A binder for this HU domain-containing protein faces a chemically mixed site, where exposed aromatic and aliphatic side chains lie among polar groups and charges of both signs. The problem is to cover the nonpolar surface without leaving the polar groups cut off from both water and a partner. The binder is a 126-residue nanobody. All structures and changes in binding described here are predicted by computation, not measured.

Target sequence: MSDKKDLSIYIEAIKARFAMTDDENKATHKLSTKEVADAINELNPSCAASAQDVYDAMFEAGFVFRAPRGTSGLRFKWLLIEK

Starting nanobody: QVQLQESGGGLVQAGGSLRLSCAASERISNLFGMGWFRQGPGKEREFAAAIIWDEGFTYYADSVKGRFTISRDNDKNTVYLQMNSLKPDDTAVYYCAATTPTSPRRLTSLKDYDYWGQGTQVTVSS

Structure prediction before any mutation:
């Protein structure tokens, strides 16, 4: 049984710095879910957010997860535009 | 056209184990995830397990959590379902499915899967 970890404060922090995009050519950052989780855990090491918790939170927040063109479709990234 | 083929089904006694496999007939471009659904006698098809292909994140229905394990072999475009501690209530046709959405999706919903296998019967006797 999964208990949802509340990452809303970190999601709000991400939104303060980054806008969403579905256009990979406009994205300034293309981050794996692990990379986002690492950034959260660097900000608050006691958070212990798993990559899966972060995936679920980013998805619920409406961020866009895409495989960039020119890949085999095996590497999905979150598309972000730095404000 | 991509075809999904399940194997490994059969008859097993309660408490036993089976390992299901599902292979795609060719590489699926932009594969996001694969999963297993099951339909028991007189029941609607329901979610059992899923895996996000690239990240390896797994999701399970509560009824199978702790007993079933989904895994994949990236090089073979194959997903596996290890089913342990089987119960008569696990009797069902098990369907493999794959999805390639342009945006993130919940892997627990039937309607979000683009490719389906023909199903393999699992029967658990008491």
């Amino acid at each position: 049984m999964s208990d949802k970890k509340d990452l809303s404060i970190y999601i709000e922090a991400i939104k303060a710095r980054f806008a969403m995009t579905d256009d990979e050519n406009k994205a300034t950052h293309k981050l794996s879910t692990k990379e986002v989780a690492d950034a959260i855990n660097e900000l608050n090491p006691s958070c212990a957010a798993s990559a899966q918790d972060v995936y679920d939170a980013m998805f619920e927040a409406g961020f866009v997860f895409r495989a960039p063109r020119g890949t085999s479709g095996l590497r999905f990234k979150w598309l972000l535009i730095e404000k | 056209q991509v075809q999904l083929q399940e194997s490994g089904g059969g008859l097993v006694q309660a408490g036993g184990s089976l390992r299901l496999s599902c292979a795609a007939s060719e590489r699926i471009s932009n594969l996001f995830g694969m999963g297993w659904f099951r339909q028991g006698p007189g029941k609607e098809r329901e979610f059992a397990a899923a895996i996000i292909w690239d990240e390896g994140f797994t999701y399970y229905a509560d009824s199978v959590k702790g007993r079933f394990t989904i895994s994949r072999d990236n090089d073979k475009n194959t997903v596996y379902l290890q089913m342990n501690s089987l119960k008569p209530d696990d009797t069902a046709v098990y369907y493999c499915a794959a999805t390639t959405p342009t945006s993130p999706r919940r892997l627990t919903s039937l309607k979000d899967y683009d490719y389906w296998g023909q199903g393999t019967q699992v029967t658990v006797s008491s």

Numbering is sequential along each chain and follows no antibody scheme. Each round modifies the parent sequence, meaning the best design so far, and is compared with it.

Round 1 changes phenylalanine 32 to tyrosine in CDR1 and isoleucine 52 to leucine in CDR2, and the predicted consequence is greatly strengthened binding. The ring at 32 still rests against target Phe65 and Phe76, and the residue now hydrogen-bonds to target Tyr55. Leu52 meets that same tyrosine, as isoleucine does, while binder Pro101 gains contact with target Arg66. The hydrogen bond is a plausible contributor, but this round cannot separate the substitutions. Both carry forward.

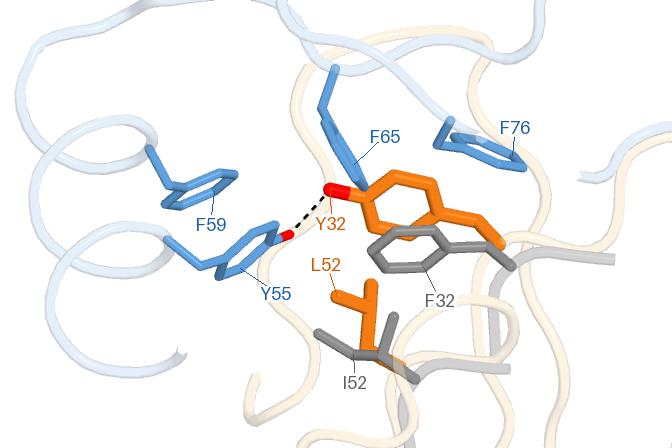
Phenylalanine 32 to tyrosine and isoleucine 52 to leucine, with old side chains gray, new ones orange, and target Tyr55, Phe59, Phe65 and Phe76 blue. The close-ups each come from a single predicted structure, whose polar contacts are dashed; the text goes by what most predictions agree on, which may be fewer bonds.

In terms of predicted binding, round 2, tyrosine 32 to phenylalanine with serine 103 to arginine in CDR3, is a step backward from the parent sequence. Phe32 keeps its contacts with target Phe65 and Phe76 but has no hydroxyl to offer target Tyr55, and binder Pro101 loses target Arg66. Position 103 only grazes that arginine either way. The missing hydrogen bond may be responsible, though the added charge could also matter. Neither substitution is kept.

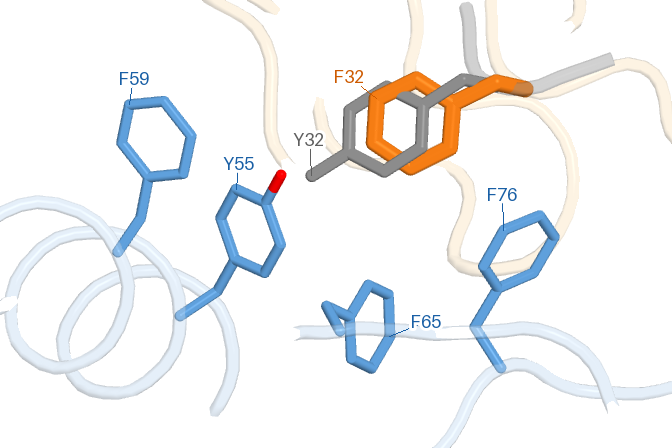
Tyrosine 32 to phenylalanine, beside target Tyr55, Phe59, Phe65 and Phe76.

Introducing tyrosine 32 to histidine in round 3 sharply decreases the binder's modelled affinity. The variant cannot be placed reliably on the target, so its contacts are unknown. Histidine is shorter and more polar than tyrosine, and may be unable to reach target Tyr55 while covering the two phenylalanines nearby. Tyr32 stays.

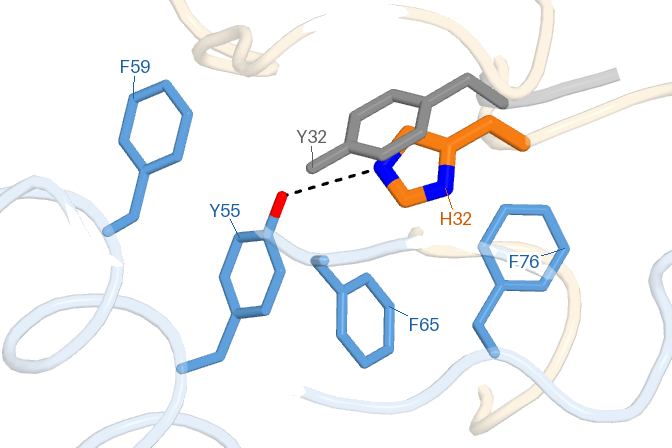
Tyrosine 32 to histidine, with target Tyr55, Phe59, Phe65 and Phe76.

The round 4 variant, aspartate 54 to tyrosine in CDR2, gains predicted affinity. In the parent sequence, the aspartate touches target Leu74 and Phe76 and hydrogen-bonds to the backbone of target Arg75 and Phe76. Tyrosine gives up those bonds and lies against Gly73, Leu74 and Phe76 of the same target loop. Binder Glu55 also loses its hydrogen bond to target Thr33. Covering this loop with a ring appears to be worth more than the lost polar contacts, and Tyr54 carries forward.

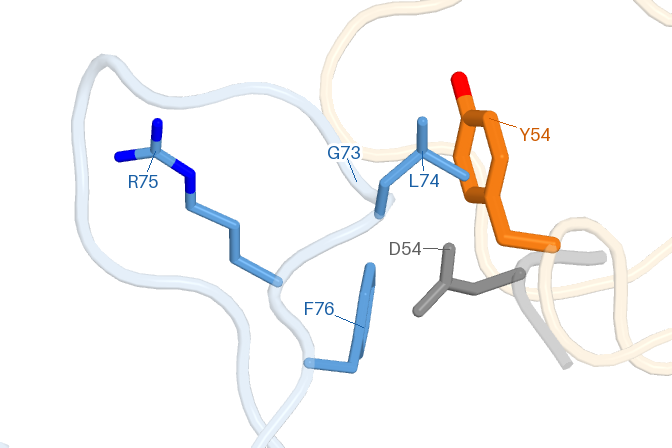
Aspartate 54 to tyrosine, beside target Gly73, Leu74, Arg75 and Phe76.

Round 5 combines tyrosine 54 to glutamate with arginine 106 to proline in CDR3, and the computed consequence is severely weakened binding. No dependable structure of the complex emerges. The pair removes both the ring against the target loop and the arginine that touches target Phe59 and forms a salt bridge with target Glu60. Proline also restricts the backbone. Any of these could contribute, and the parent sequence stands.

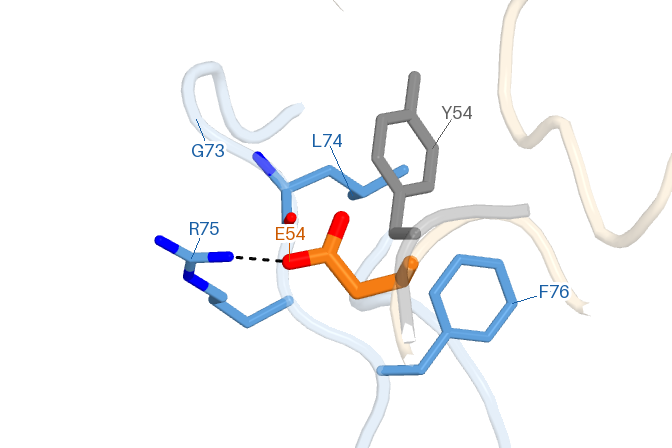
Tyrosine 54 to glutamate, with target Gly73, Leu74, Arg75 and Phe76.

For predicted binding, arginine 106 to valine in round 6 is a long step backward. The short, neutral valine cannot pair with target Glu60 and scarcely reaches target Phe59, and binder Tyr59 loses its packing against target Asp56. Arginine seems to suit this target helix because it supplies both length and a positive tip. It is retained.

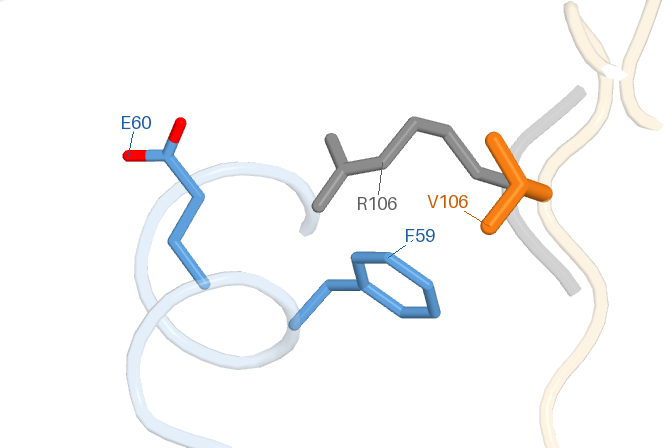
Arginine 106 to valine, beside target Phe59 and Glu60.

Introducing threonine 99 to glutamine and threonine 102 to aspartate into CDR3 in round 7 increases the expected affinity. Position 99 has no lasting contact with the target before or after, and position 102 only brushes target Arg66 in both cases. A negative charge near that arginine might help, but the contacts do not explain the gain. Both substitutions join the parent sequence.

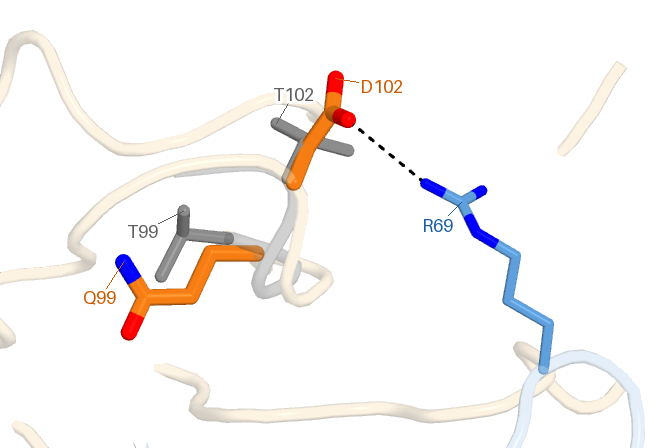
Threonine 99 to glutamine and threonine 102 to aspartate, with target Arg69.

The round 8 variant, serine 29 to aspartate in CDR1 with tyrosine 54 to isoleucine, loses a great deal of predicted affinity. Neither residue at 29 engages the target consistently, and Ile54 touches target Phe76, as Tyr54 does in this parent. Binder Glu55 regains its bond to target Thr33, while binder Pro101 parts from target Arg66. These shifts hardly account for so large a loss, although a branched side chain may be a poor replacement for a flat ring. Both substitutions are dropped.

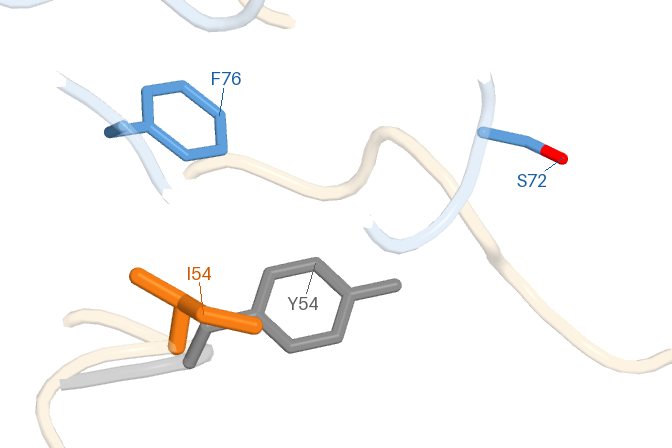
Tyrosine 54 to isoleucine, beside target Ser72 and Phe76.

Following serine 109 to lysine in round 9, the nanobody is predicted to bind more weakly. This CDR3 position makes no persistent target contact with either side chain, yet the salt bridge from binder Arg106 to target Glu60 disappears. The effect may be indirect, with the new positive charge disturbing the loop that presents the arginine. Ser109 stays.

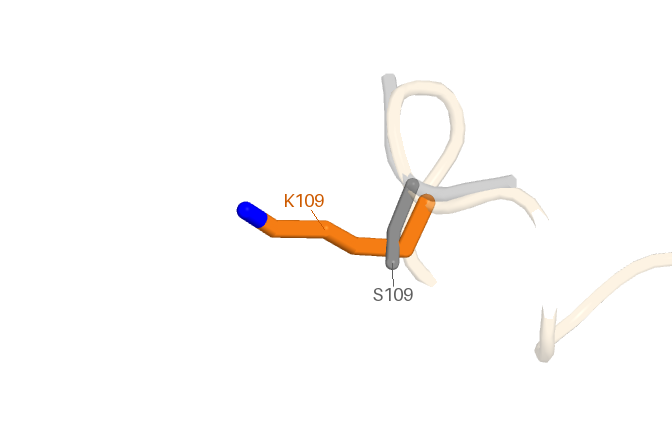
Serine 109 to lysine, with no target residue near enough to draw.

Round 10 changes leucine 31 to lysine in CDR1 and phenylalanine 57 to serine in CDR2, with greatly weakened binding as the predicted consequence. The variant's position on the target is uncertain. In the parent sequence, Leu31 only skims target Phe76, whereas Phe57 lies against Ala51, Gln52 and Tyr55 of a target helix. Losing that ring is the likelier cause, though it is not isolated here. Neither change is kept.

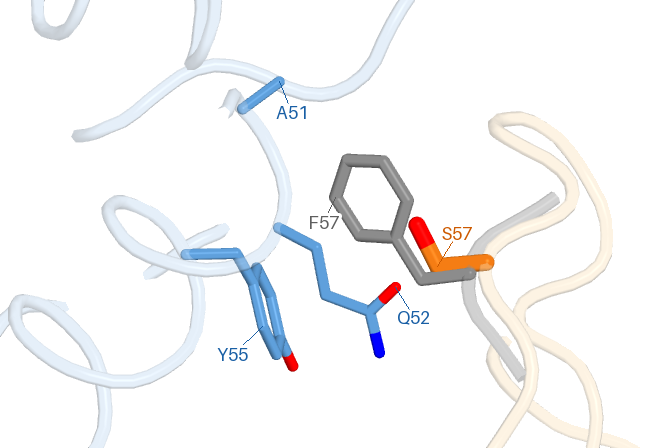
Phenylalanine 57 to serine, overlaid on the parent's pose beside target Ala51, Gln52 and Tyr55.

In terms of modelled binding, tryptophan 53 to isoleucine in round 11 is an improvement over the parent sequence. Neither side chain at this CDR2 position holds a contact with the target, but the neighbours respond. Binder Tyr54 adds target Phe65 and Arg75, and binder Glu55 hydrogen-bonds to target Thr33, although binder Pro101 loses target Arg66. A smaller residue may let CDR2 settle more closely against the site. Ile53 carries forward.

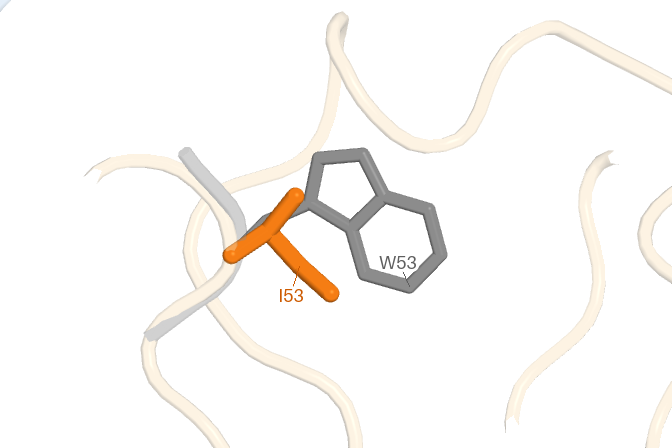
Tryptophan 53 to isoleucine, with no target residue close enough to appear.

Introducing leucine 52 to valine in round 12 decreases the computed affinity. Both residues touch target Tyr55, so no lost contact explains the result. Valine is shorter and, like the original isoleucine, branches next to the backbone, which may fit that ring less snugly. Leu52 remains.

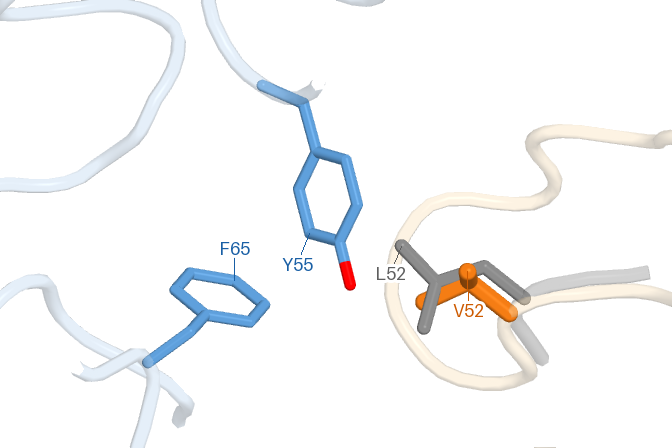
Leucine 52 to valine, beside target Tyr55 and Phe65.

The round 13 variant, tyrosine 54 to threonine with phenylalanine 57 to tyrosine, loses predicted affinity. Thr54 keeps target Phe76 but no longer reaches target Phe65, Leu74 or Arg75, and the bond between binder Glu55 and target Thr33 goes too. Tyr57 meets the same helix residues as phenylalanine. This points toward reduced coverage at 54, without excluding a cost from the hydroxyl at 57. The parent sequence is unchanged.

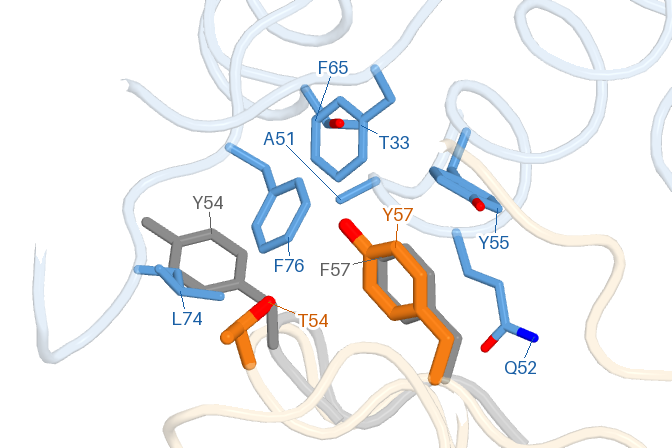
Tyrosine 54 to threonine and phenylalanine 57 to tyrosine, among target residues including Thr33, Gln52, Tyr55, Phe65 and Phe76.

Following serine 29 to phenylalanine and tyrosine 32 to phenylalanine in round 14, the binder is expected to hold the target more weakly. Despite its size, Phe29 makes only the glancing contact with target Leu74 that serine does. Phe32 keeps its aromatic neighbours but again lacks the hydrogen bond to target Tyr55. The agreement with round 2 suggests that the hydroxyl matters, although both rounds include a second substitution. The variant is set aside.

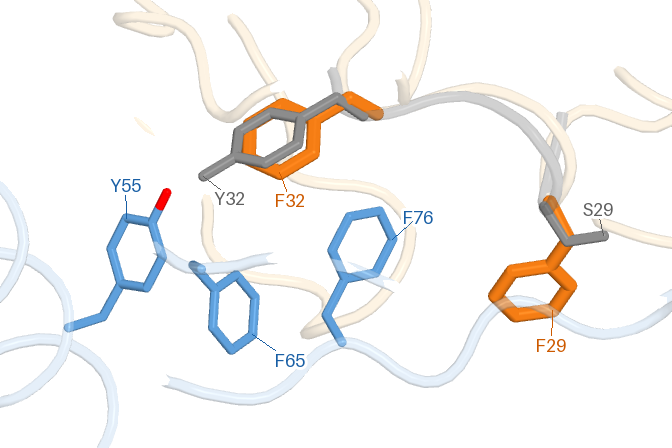
Serine 29 to phenylalanine and tyrosine 32 to phenylalanine, with target Tyr55, Phe65 and Phe76.

For predicted binding, asparagine 30 to leucine in round 15 is neither a clear gain nor a clear loss. Leucine at this CDR1 position sits against target Leu74, which asparagine hardly reaches. An added hydrophobic contact evidently need not bring a benefit, and the parent sequence keeps Asn30.

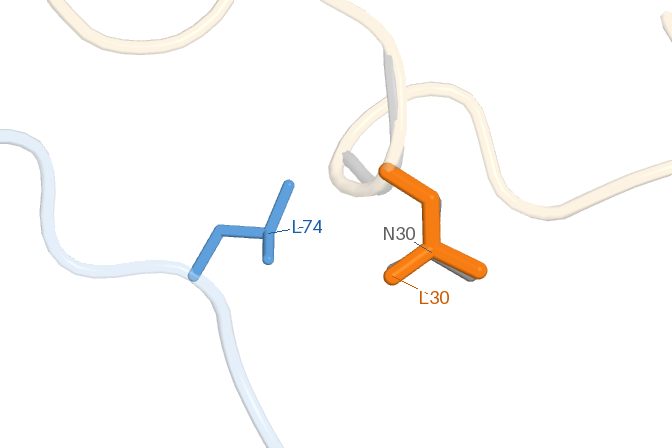
Asparagine 30 to leucine, beside target Leu74.

Introducing tyrosine 54 to asparagine and phenylalanine 57 to tyrosine in round 16 greatly decreases the modelled affinity. The complex is too uncertain for its contacts to be read. Round 13 shares Tyr57 and the same parent, so the steeper loss suggests that asparagine suits position 54 even less than threonine does. Its small polar amide may offer little to the nonpolar side chains of the target loop. Neither substitution is adopted.

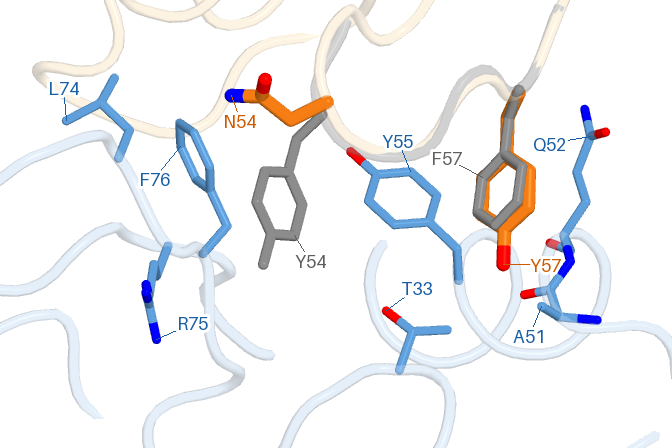
Tyrosine 54 to asparagine and phenylalanine 57 to tyrosine, overlaid on the parent's pose with target residues including Gln52, Tyr55, Leu74 and Phe76.

The round 17 variant, phenylalanine 57 to glutamine, suffers a large loss of predicted affinity. It has no trustworthy bound arrangement, but here the loss belongs to a single substitution. Flexible, polar glutamine probably cannot replace a flat ring across target Ala51, Gln52 and Tyr55, a reading that also fits the serine of round 10. Phe57 stays.

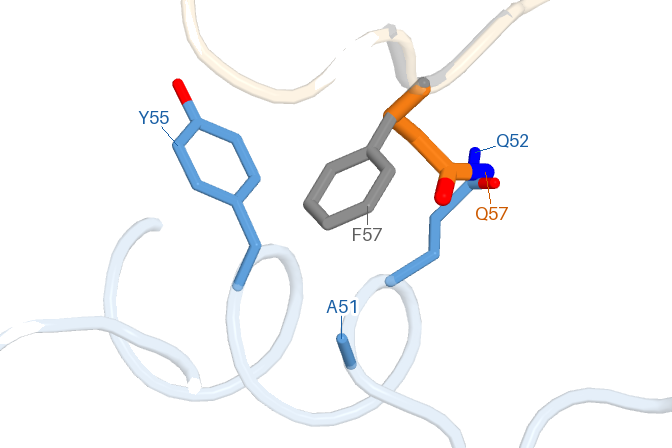
Phenylalanine 57 to glutamine, overlaid on the parent's pose beside target Ala51, Gln52 and Tyr55.

Following tyrosine 54 to phenylalanine in round 18, the nanobody is predicted to bind about as strongly as before. Phenylalanine preserves the contacts with target Phe65, Leu74, Arg75 and Phe76. At this position the ring appears to do the work, with little help from the hydroxyl. Tyr54 is retained.

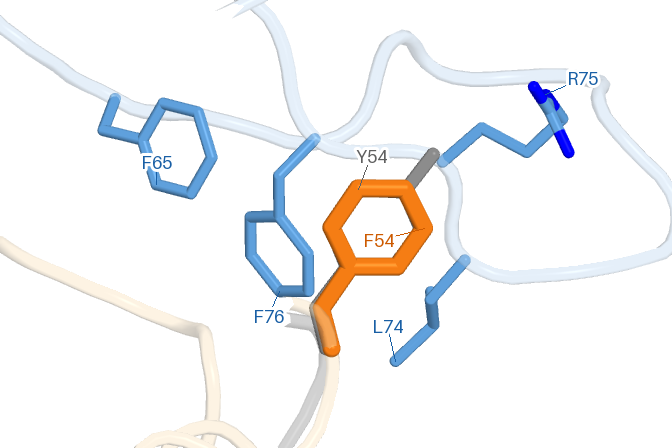
Tyrosine 54 to phenylalanine, beside target Phe65, Leu74, Arg75 and Phe76.

The best design overall comes from round 11. It differs from the start by Tyr32, Leu52, Ile53, Tyr54, Gln99 and Asp102, and is predicted to bind far better, with a confidently modelled interface.

Final sequence: QVQLQESGGGLVQAGGSLRLSCAASERISNLYGMGWFRQGPGKEREFAAAILIYEGFTYYADSVKGRFTISRDNDKNTVYLQMNSLKPDDTAVYYCAAQTPDSPRRLTSLKDYDYWGQGTQVTVSS

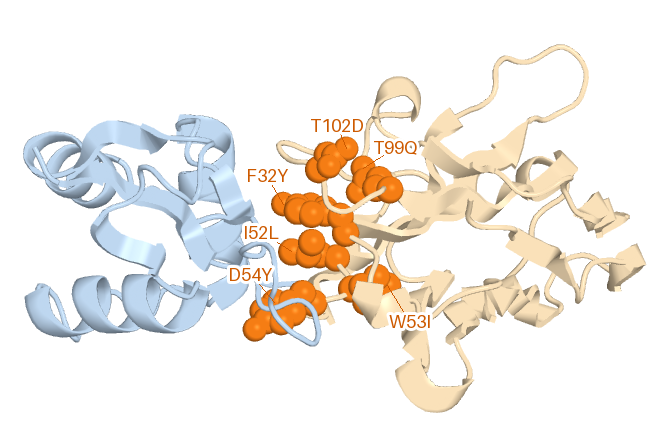
The whole final complex, with the target pale blue, the binder pale orange and the side chains that differ from the start as orange spheres.

The predictions favor a binder that covers this site with aromatic rings and supports them with well-placed polar contacts. Binder position 32 does best as tyrosine, which touches target Phe65 and Phe76 while hydrogen-bonding to target Tyr55. Position 54 takes tyrosine or phenylalanine against the target loop from Leu74 to Phe76. Along the target helix bearing Tyr55, phenylalanine is favored at 57 and leucine at 52. Position 106 favors arginine, which reaches target Phe59 and pairs with target Glu60. Around these, binder Glu55, the Thr58 backbone, Tyr59 and Ser103 hydrogen-bond to target Thr33, Gln52, Asp56 and Arg66, respectively.

The predictions disfavor histidine at 32, valine at 52 or 106, and polar replacements for the rings at 54 and 57 that lack a ring themselves. Phenylalanine at 32, isoleucine at 54 and proline at 106 also fare poorly, though they are seen only in paired substitutions. Residues without steady target contacts deserve attention too: isoleucine is favored over tryptophan at 53 and serine over lysine at 109, probably through their effects on the neighbours that do touch the target.